Target: cyclic nucleotide-binding domain-containing protein, MTATYKTPRRPPAETHTMNNTEPVNLTKALASFDDVYSPRIVARMNDYDIRVAHTQGEHIWHVHEDTDEFFLVLDGRFDLALRDPDGTERAVRLHKGDTFVVPKGTEHKPSSPGASILMFEPTGTPTTGDRHEGEIPDHVDSTTGHEL
Starting binder, the first baseline: MLSPNEIAKQIIKDFLKKINDPDKIEEILEYAYAHLLPKLRRLKLGIDDPKAQELYDKFMEYIYELDMMAKAGDYSPEAKEKIAKMADEILKML

Modelled complex:
Amino acid sequence: MTATYKTPRRPPAETHTMNNTEPVNLTKALASFDDVYSPRIVARMNDYDIRVAHTQGEHIWHVHEDTDEFFLVLDGRFDLALRDPDGTERAVRLHKGDTFVVPKGTEHKPSSPGASILMFEPTGTPTTGDRHEGEIPDHVDSTTGHEL
Amino acid sequence: MLSPNEIAKQIIKDFLKKINDPDKIEEILEYAYAHLLPKLRRLKLGIDDPKAQELYDKFMEYIYELDMMAKAGDYSPEAKEKIAKMADEILKML
């Protein structure tokens, strides 16, 4: 039996003052860090973060109970195993240029042979979800995102 | 002086021939995650050569397959043959 852990939802960042006066180049942003499954916030728009990440290997099963999560694959291949609230299991495979929205309440487990992704989700959304299965691996970020 | 493409090829070649030991897959994966993959990602972002990017992508698929083997505990002759064939395909690209 896998232990299920709840992650407290952090309130939105107190500052909405990310400096958006200059373009952000996503290739340069991705080149500035090596961590996998450790999103970096590249912009904020309204109460949402725009985040980029490297993906390699398997993430963990997790869920966002109250928010949808948007993915865009910038490069490579990104796979999602999904469990809907009614118990239905499915999988989607995303390639460069593909987008997908994981609906709130749907459990998902990302995996990848290697990809770069862009994510769009509410500010303060934990990277390991509101609930997750098992212990968080040491290499997996469990924060609400890092600024560049 | 070696180009980023030549450096990436040498890193992949060394991994497949010197470090790639089927009896030590978990140790090989730890090494790859800690040392190889960060370097290759940086090199890929600096490479403007579709064949080199294809090589990188094939190698990342190989690493992913090793990871899936280790997580599933599937060290059957069939699984080992699959990764050996993938390694041979990559070596032919070098």
């Amino acid at each position: 039996m896998t232990a299920t852990y709840k992650t407290p939802r952090r309130p939105p960042a107190e500052t909405h003052t990310m400096n958006n006066t200059e373009p952000v180049n996503l290739t340069k942003a991705l080149a500035s860090f090596d961590d996998v499954y450790s999103p970096r916030i590249v912009a904020r728009m309204n109460d949402y973060d725009i985040r980029v990440a490297h993906t390699q290997g398997e993430h963990i099963w997790h869920v966002h109970e109250d928010t949808d999560e948007f993915f865009l694959v910038l490069d490579g291949r990104f796979d999602l195993a999904l469990r809907d609230p009614d118990g239905t299991e499915r999988a989607v495979r995303l390639h460069k240029g593909d987008t997908f929205v994981v609906p709130k309440g749907t459990e998902h487990k990302p995996s990848s042979p290697g990809a770069s992704i862009l994510m769009f989700e509410p500010t303060g959304t934990p990277t390991t979800g509101d609930r997750h299965e098992g212990e968080i691996p040491d290499h997996v970020d469990s924060t609400t995102g890092h600024e560049l | 002086m070696l180009s980023p493409n030549e450096i990436a090829k040498q890193i992949i070649k060394d991994f497949l021939k010197k470090i790639n030991d089927p009896d030590k897959i978990e140790e090989i994966l730890e090494y790859a995650y800690a040392h190889l993959l960060p370097k290759l990602r940086r090199l890929k972002l600096g490479i403007d050569d579709p064949k080199a990017q294809e090589l990188y992508d094939k190698f990342m698929e190989y690493i992913y397959e090793l990871d899936m083997m280790a997580k599933a505990g599937d060290y059957s002759p069939e699984a080992k043959e699959k990764i050996a064939k993938m390694a041979d395909e990559i070596l032919k690209m070098l």
Every structure and binding effect described here is computed from predicted structures; none has been measured.

When R41→H is modelled, the complex with the target is destabilized. R41 sits on the binder's helix 2, where its side chain hydrogen-bonds to the backbone of target D34 and lies against target H54. With H41 the prediction settles on no reliable placement, so no replacement contacts can be read. Histidine is shorter and usually carries less positive charge, which may leave it less able to hold this spot. The baseline keeps R41.

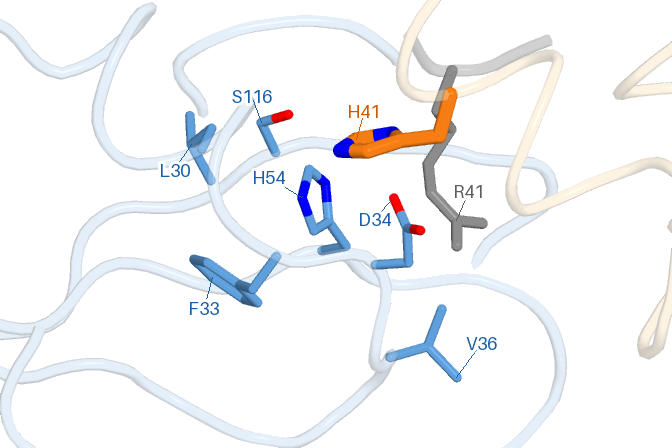
Close-up of R41→H laid onto the earlier pose, with the old side chain in gray, the new one in orange and target residues including D34, V36 and H54 in blue. Each close-up shows one of several predicted models, with close polar atoms joined by dashes; the text goes by what most predictions agree on, which may be fewer bonds.

For the binder carrying M60→H, the predicted association with the target is disfavored relative to the baseline. M60 is on helix 3 and rests against target Q56. The model gives no trustworthy position for H60, so its contacts stay unknown. A plausible reason is that histidine is more polar than methionine and gives up some of the greasy surface offered to the target. M60 stays.

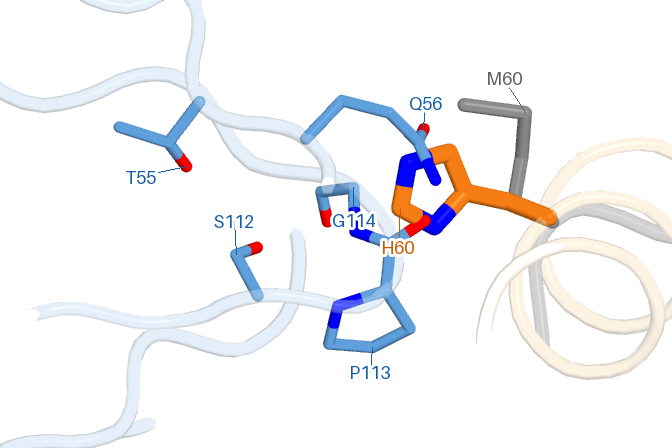
Close-up of M60→H laid onto the earlier pose, near target Q56, P113 and G114.

If the binder takes on Y64→E and D67→P together, its engagement with the target is predicted to be impaired. Both residues are on helix 3. In the baseline, Y64 hydrogen-bonds to target S111 and covers S111, S112 and P113, while D67 has no steady target contact. The variant's pose is too uncertain to show what E64 does. Glutamate replaces an aromatic ring with a charge, and proline tends to disturb helices; either could contribute, and the pair cannot be separated. Neither substitution is kept.

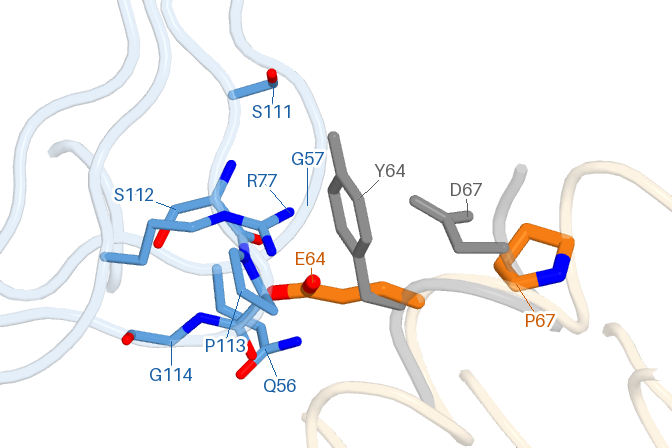
Close-up of Y64→E and D67→P laid onto the earlier pose, near target S111, S112 and P113.

Think of D21→N, P38→Y and M60→L, taken together, as a predicted downgrade to binding. D21 is in a loop without steady target contact, P38 on helix 2 sits against target D34, and M60 on helix 3 sits against target Q56. The modelled complex is not dependable enough to reveal new contacts. M60→L swaps one hydrophobic side chain for another, so greasiness alone may not be enough at position 60, though the other two changes could equally be to blame. The baseline is unchanged.

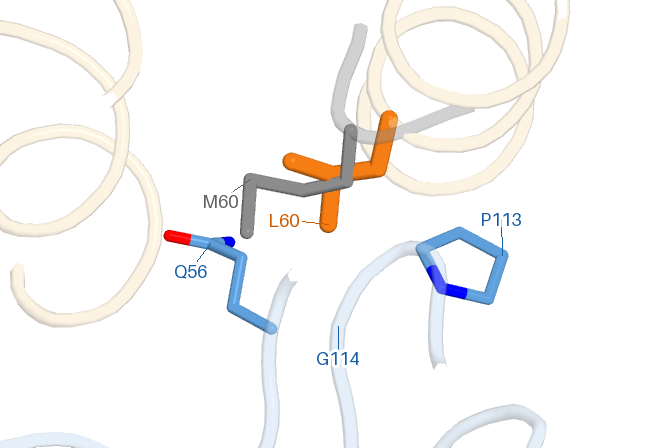
Close-up of M60→L, near target Q56, P113 and G114.

When K44→R is modelled, the complex with the target is destabilized. K44, on helix 2, forms a salt bridge with target D75. Arginine keeps the positive charge, yet the prediction no longer places the binder with confidence. Charge alone therefore does not explain the result; arginine's larger, differently shaped head group may fit less well, but the contacts cannot confirm it. K44 remains.

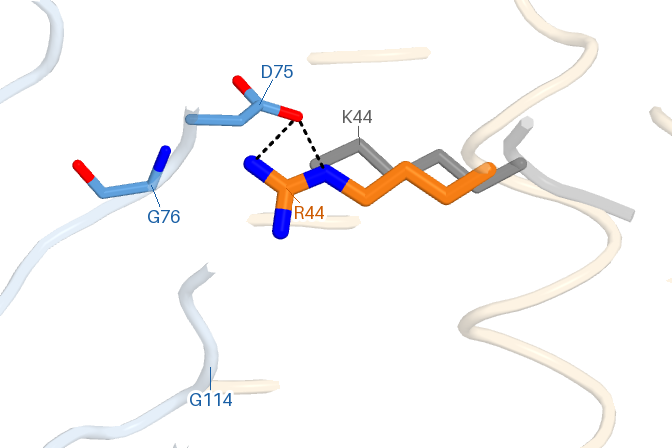
Close-up of K44→R, near target D75, G76 and G114.

For the binder carrying P38→R and M60→K, the predicted association with the target is disfavored relative to the baseline. P38 lies against target D34 from helix 2, and M60 against target Q56 from helix 3. An arginine near D34 might look attractive on charge grounds, but no reliable pose shows such a pairing. Lysine at position 60 puts a charge where a hydrophobic side chain had been, a possible cost. The two effects stay entangled, and both substitutions are dropped.

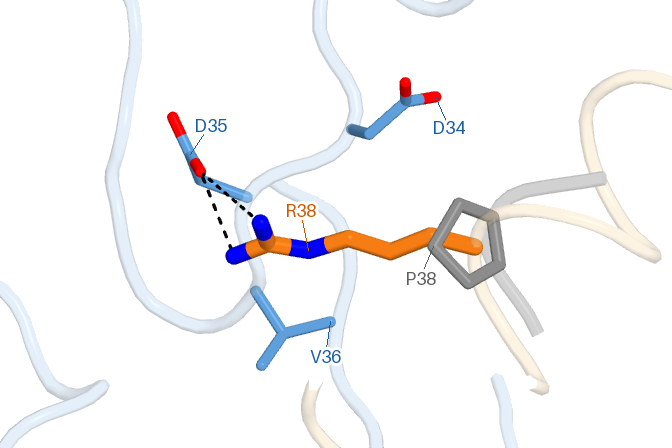
Close-up of P38→R, near target D34, D35 and V36.

If the binder takes on H35→E, M60→Y and Y64→F, its engagement with the target is predicted to be enhanced. H35, on helix 2, has no steady target contact before or after. On helix 3, M60 leaves target Q56 and Y60 lies against P113 and G114 instead. F64 loses the hydrogen bond to S111 but still covers S111, S112 and P113, and adds G57. The broader aromatic contact may outweigh the lost hydrogen bond, although no variant isolates any of the three. All are carried forward, and this design becomes the baseline.

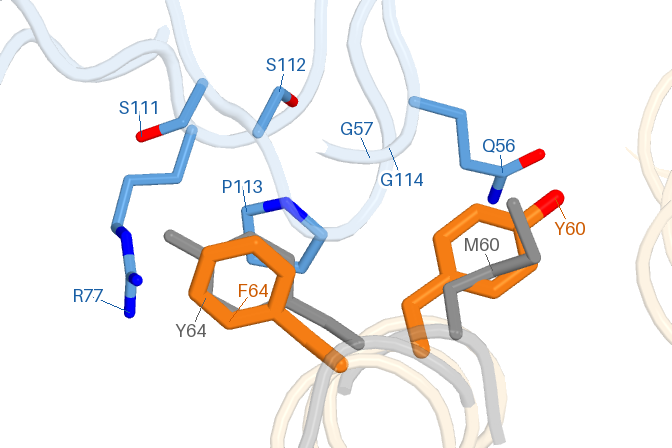
Close-up of M60→Y and Y64→F, near target Q56, G57, S111, S112, P113 and G114.

Think of F64→W with L91→K as a large predicted downgrade to binding. F64, on helix 3, covers target G57, S111, S112 and P113; L91, on helix 4, has no steady target contact. The model offers no firm pose for the pair. Tryptophan is also aromatic but bulkier, so it may be too large for this place, with L91→K an unresolved second suspect. F64 and L91 stay.

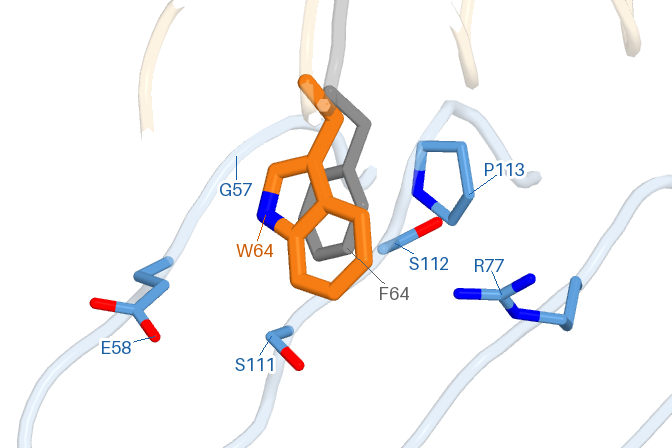
Close-up of F64→W laid onto the earlier pose, near target G57, S111, S112 and P113.

When Y60→F and L66→M are modelled, the complex with the target is strongly stabilized. Both residues are on helix 3. F60 still lies against target P113 but gives up G114, while position 66 has no steady target contact either way. Elsewhere, R41 now reaches target Q56, and the salt bridge between E61 and target R77 disappears. Losing the tyrosine hydroxyl may suit the hydrophobic contact with proline, but L66→M could also contribute. Both substitutions enter the baseline.

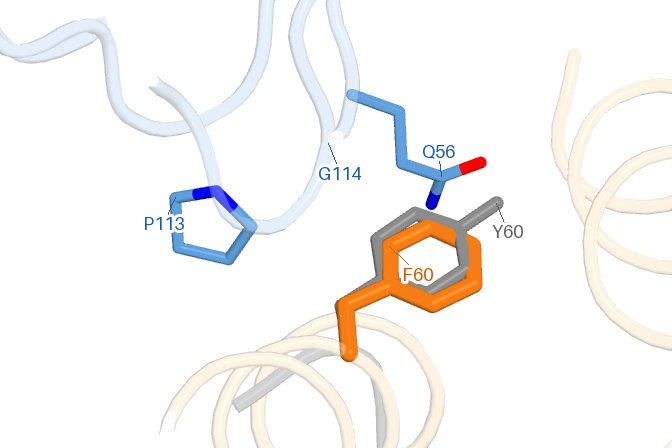
Close-up of Y60→F, near target Q56, P113 and G114.

For the binder carrying D21→E and F60→Y, the predicted association with the target is strongly disfavored relative to the baseline. E21, like D21, has no steady target contact from its loop, and Y60 still touches target P113. The binder's placement shifts, however: R42 now lies against target D34, while L45 loses L30. The return of a polar hydroxyl at position 60 may be unfavorable, but the paired change prevents a firm assignment. F60 and D21 are retained.

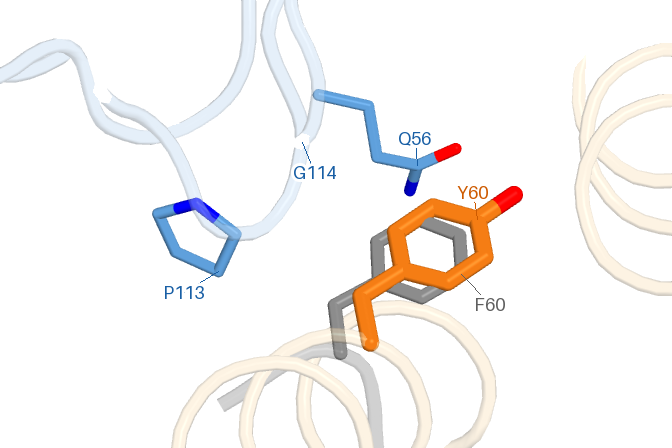
Close-up of F60→Y, near target Q56, P113 and G114.

If the binder takes on Y33→N, L37→F and R42→P, its engagement with the target is predicted to be impaired. All three positions are on helix 2. Y33 covers target Q56 and G57, whereas N33 touches nothing steadily; F37 keeps L37's contact with Q56; and P42 loses R42's salt bridge with D34. R41 partly compensates, trading its hydrogen bond to the D34 backbone for a salt bridge with D34 and moving from Q56 to H54, while F60 gains G114. The lost aromatic and charged contacts are the likeliest cost, unseparated. The baseline stands.

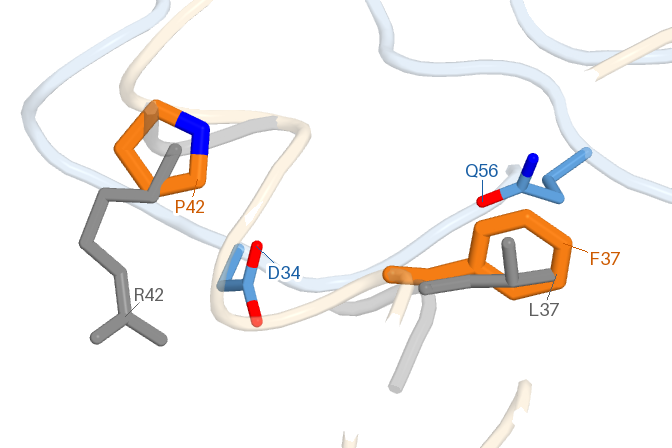
Close-up of L37→F and R42→P, near target D34 and Q56.

Think of Y33→F, L45→M and Q53→N as a large predicted downgrade to binding. On helix 2, Y33 covers target Q56 and G57, and L45 covers L30 and A31; Q53, on helix 3, makes only slight contact with D75. These are modest changes in size and polarity, yet the prediction loses its grip on the pose. The loss of Y33's hydroxyl is one possible cause, but nothing in the contacts singles it out. None is adopted.

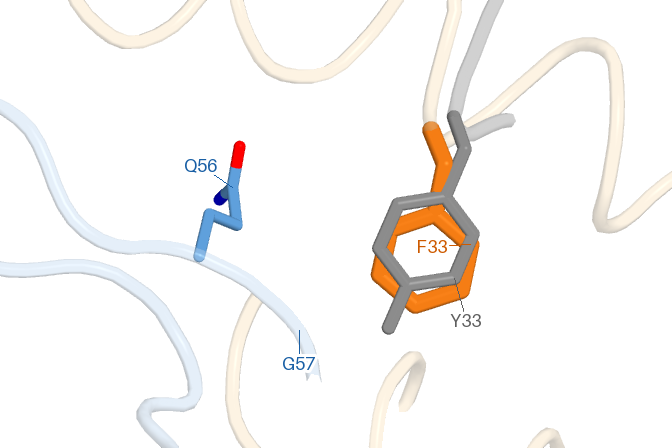
Close-up of Y33→F laid onto the earlier pose, near target Q56 and G57.

When Y62→L is modelled, the complex with the target is strongly destabilized. Y62 is on helix 3 and has no steady target contact, so the interface itself does not explain the result, and the variant yields no dependable pose. Replacing an aromatic ring with a smaller aliphatic side chain may disturb the binder's own packing. Because this is the only substitution, the predicted penalty belongs to it. Y62 stays.

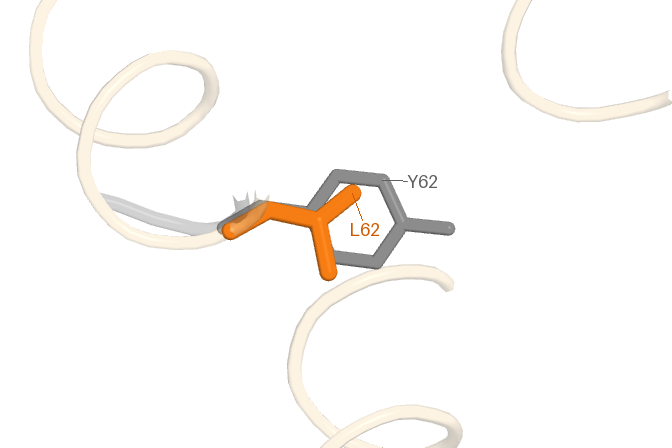
Close-up of Y62→L laid onto the earlier pose, with no target residue close enough to be drawn.

For the binder carrying Y56→I, the predicted association with the target is favored over the baseline. Position 56 is on helix 3, and neither tyrosine nor isoleucine has a steady target contact there. The one recorded change is at F60, which now touches target G114 as well as P113. Isoleucine is smaller and more hydrophobic, so it may help the binder's own packing and act on the interface indirectly. The gain comes from this substitution alone, and I56 joins the baseline.

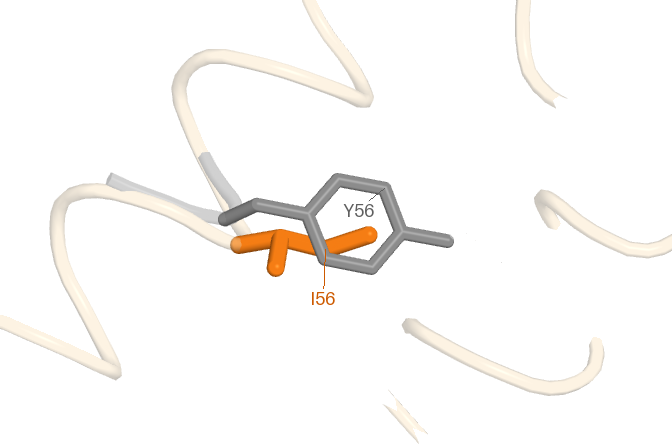
Close-up of Y56→I, with no target residue close enough to be drawn.

If the binder takes on R41→P, its engagement with the target is predicted to be severely impaired. R41, on helix 2, now hydrogen-bonds to the backbone of target D34 and to Q56, and also lies against Q56. P41 keeps only a faint touch on Q56, and F64 loses its contact with G57. Proline has no long, charged side chain to replace those hydrogen bonds, the likely main cost. R41 is kept.

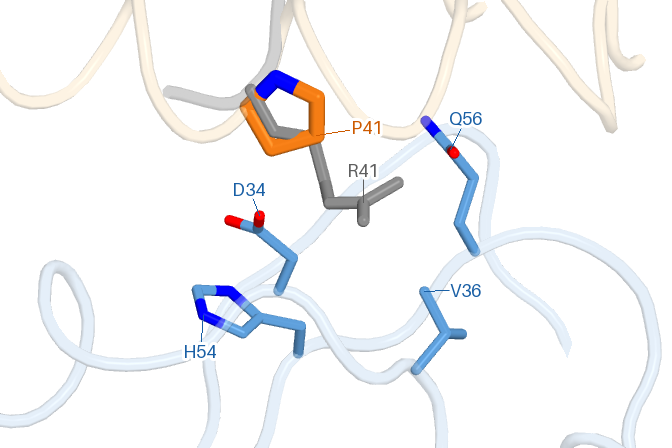
Close-up of R41→P, near target D34, V36, H54 and Q56.

Think of Y33→W, L37→M and R41→Y as a predicted downgrade to binding. All three are on helix 2. W33 keeps the contacts with target Q56 and G57, but M37 only grazes Q56 and P113. Y41 gains hydrogen bonds to H54 and to the backbone of A115, and lies against H54, Q56 and G114. Meanwhile R42 loses both its salt bridge with D34 and its hydrogen bond to the A31 backbone, though it still rests on D34; L45 trades L30 for H54, and F64 adds R77. The lost charge pairing may outweigh the new contacts. The baseline holds.

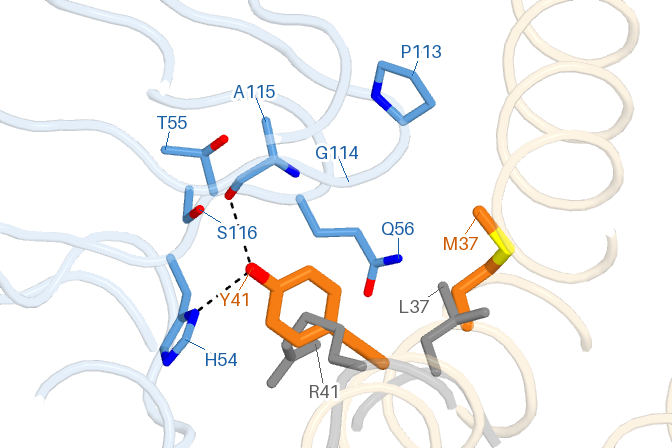
Close-up of L37→M and R41→Y, near target H54, Q56, P113, G114 and A115.

When Y33→E, L37→F and F60→M are modelled, the complex with the target is strongly destabilized. On helix 2, E33 retains only a trace of Y33's contact with target Q56 and G57, while F37 still lies against Q56. On helix 3, M60 makes weaker contact with P113 and G114 than F60 did. R41 also moves from Q56 to H54. Losing aromatic surface at positions 33 and 60 is a reasonable explanation, though the shares cannot be divided. All three substitutions are set aside.

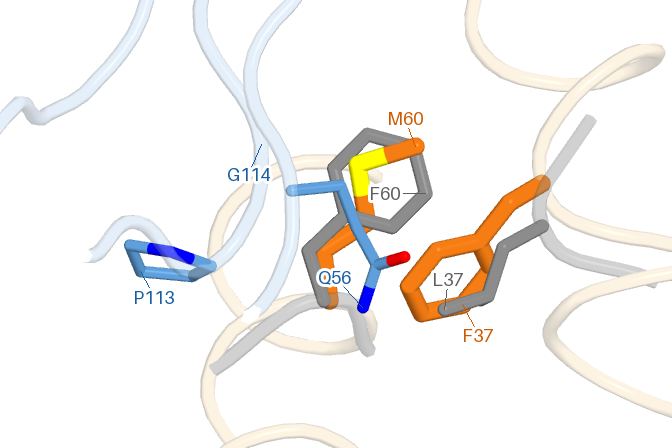
Close-up of L37→F and F60→M, near target Q56, P113 and G114.

For the binder carrying L37→F, E61→Y and K71→L, the predicted association with the target is strongly disfavored relative to the baseline. L37, on helix 2, lies against target Q56; on helix 3, E61 rests on P113 and K71 forms a salt bridge with E58. No reliable pose emerges for the variant. Leucine cannot make K71's charge pairing, a likely cost, but the other two changes may matter as well. The baseline remains as it was.

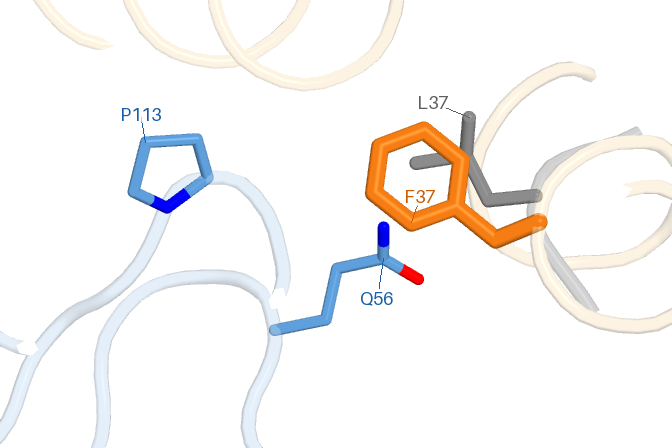
Close-up of L37→F laid onto the earlier pose, near target Q56 and P113.

With the series complete, the overall best is the baseline carrying H35→E, Y56→I, M60→F, Y64→F and L66→M, predicted to bind far better than the starting design: MLSPNEIAKQIIKDFLKKINDPDKIEEILEYAYAELLPKLRRLKLGIDDPKAQELIDKFFEYIFEMDMMAKAGDYSPEAKEKIAKMADEILKML

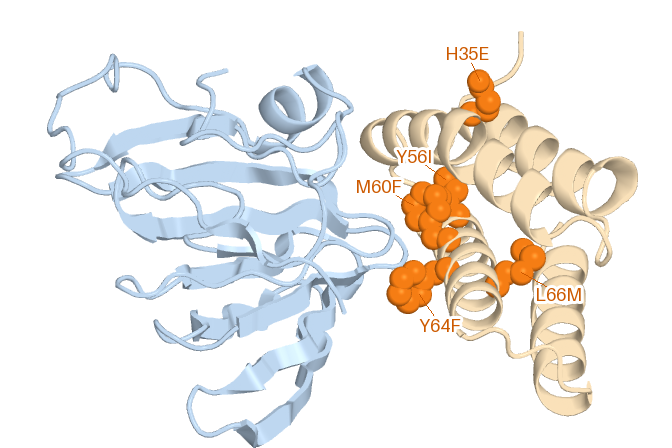
The whole final complex, with the target in pale blue, the binder in pale orange and the side chains that differ from the start as orange spheres.

The predictions favor a binder that presents two helices to this target. On helix 3, the best design has phenylalanine at 60 against P113 and G114, and at 64 against G57, S111, S112 and P113. Histidine at 60 is disfavored on its own; the other alternatives at 60, and glutamate or tryptophan at 64, failed only alongside other changes, so those lessons are less certain.

On helix 2, the predictions favor long, positively charged side chains facing the acidic residues: R41 and R42 at D34, and K44 at D75. R41 resists histidine and proline individually, and K44 resists even arginine, so matching the charge is not always enough. Y33 and L37 cover Q56, and L45 covers L30 and A31. Every set that altered them fared worse, but none tested them alone. The same caution applies to K71, which pairs with E58.

Residues away from the target matter too: Y62 is best left alone, while isoleucine at 56 is favored. What to avoid, on these predictions, is proline at 41, charge in place of the aromatic surface at 60 and 64, and the assumption that a position without target contact is free to change.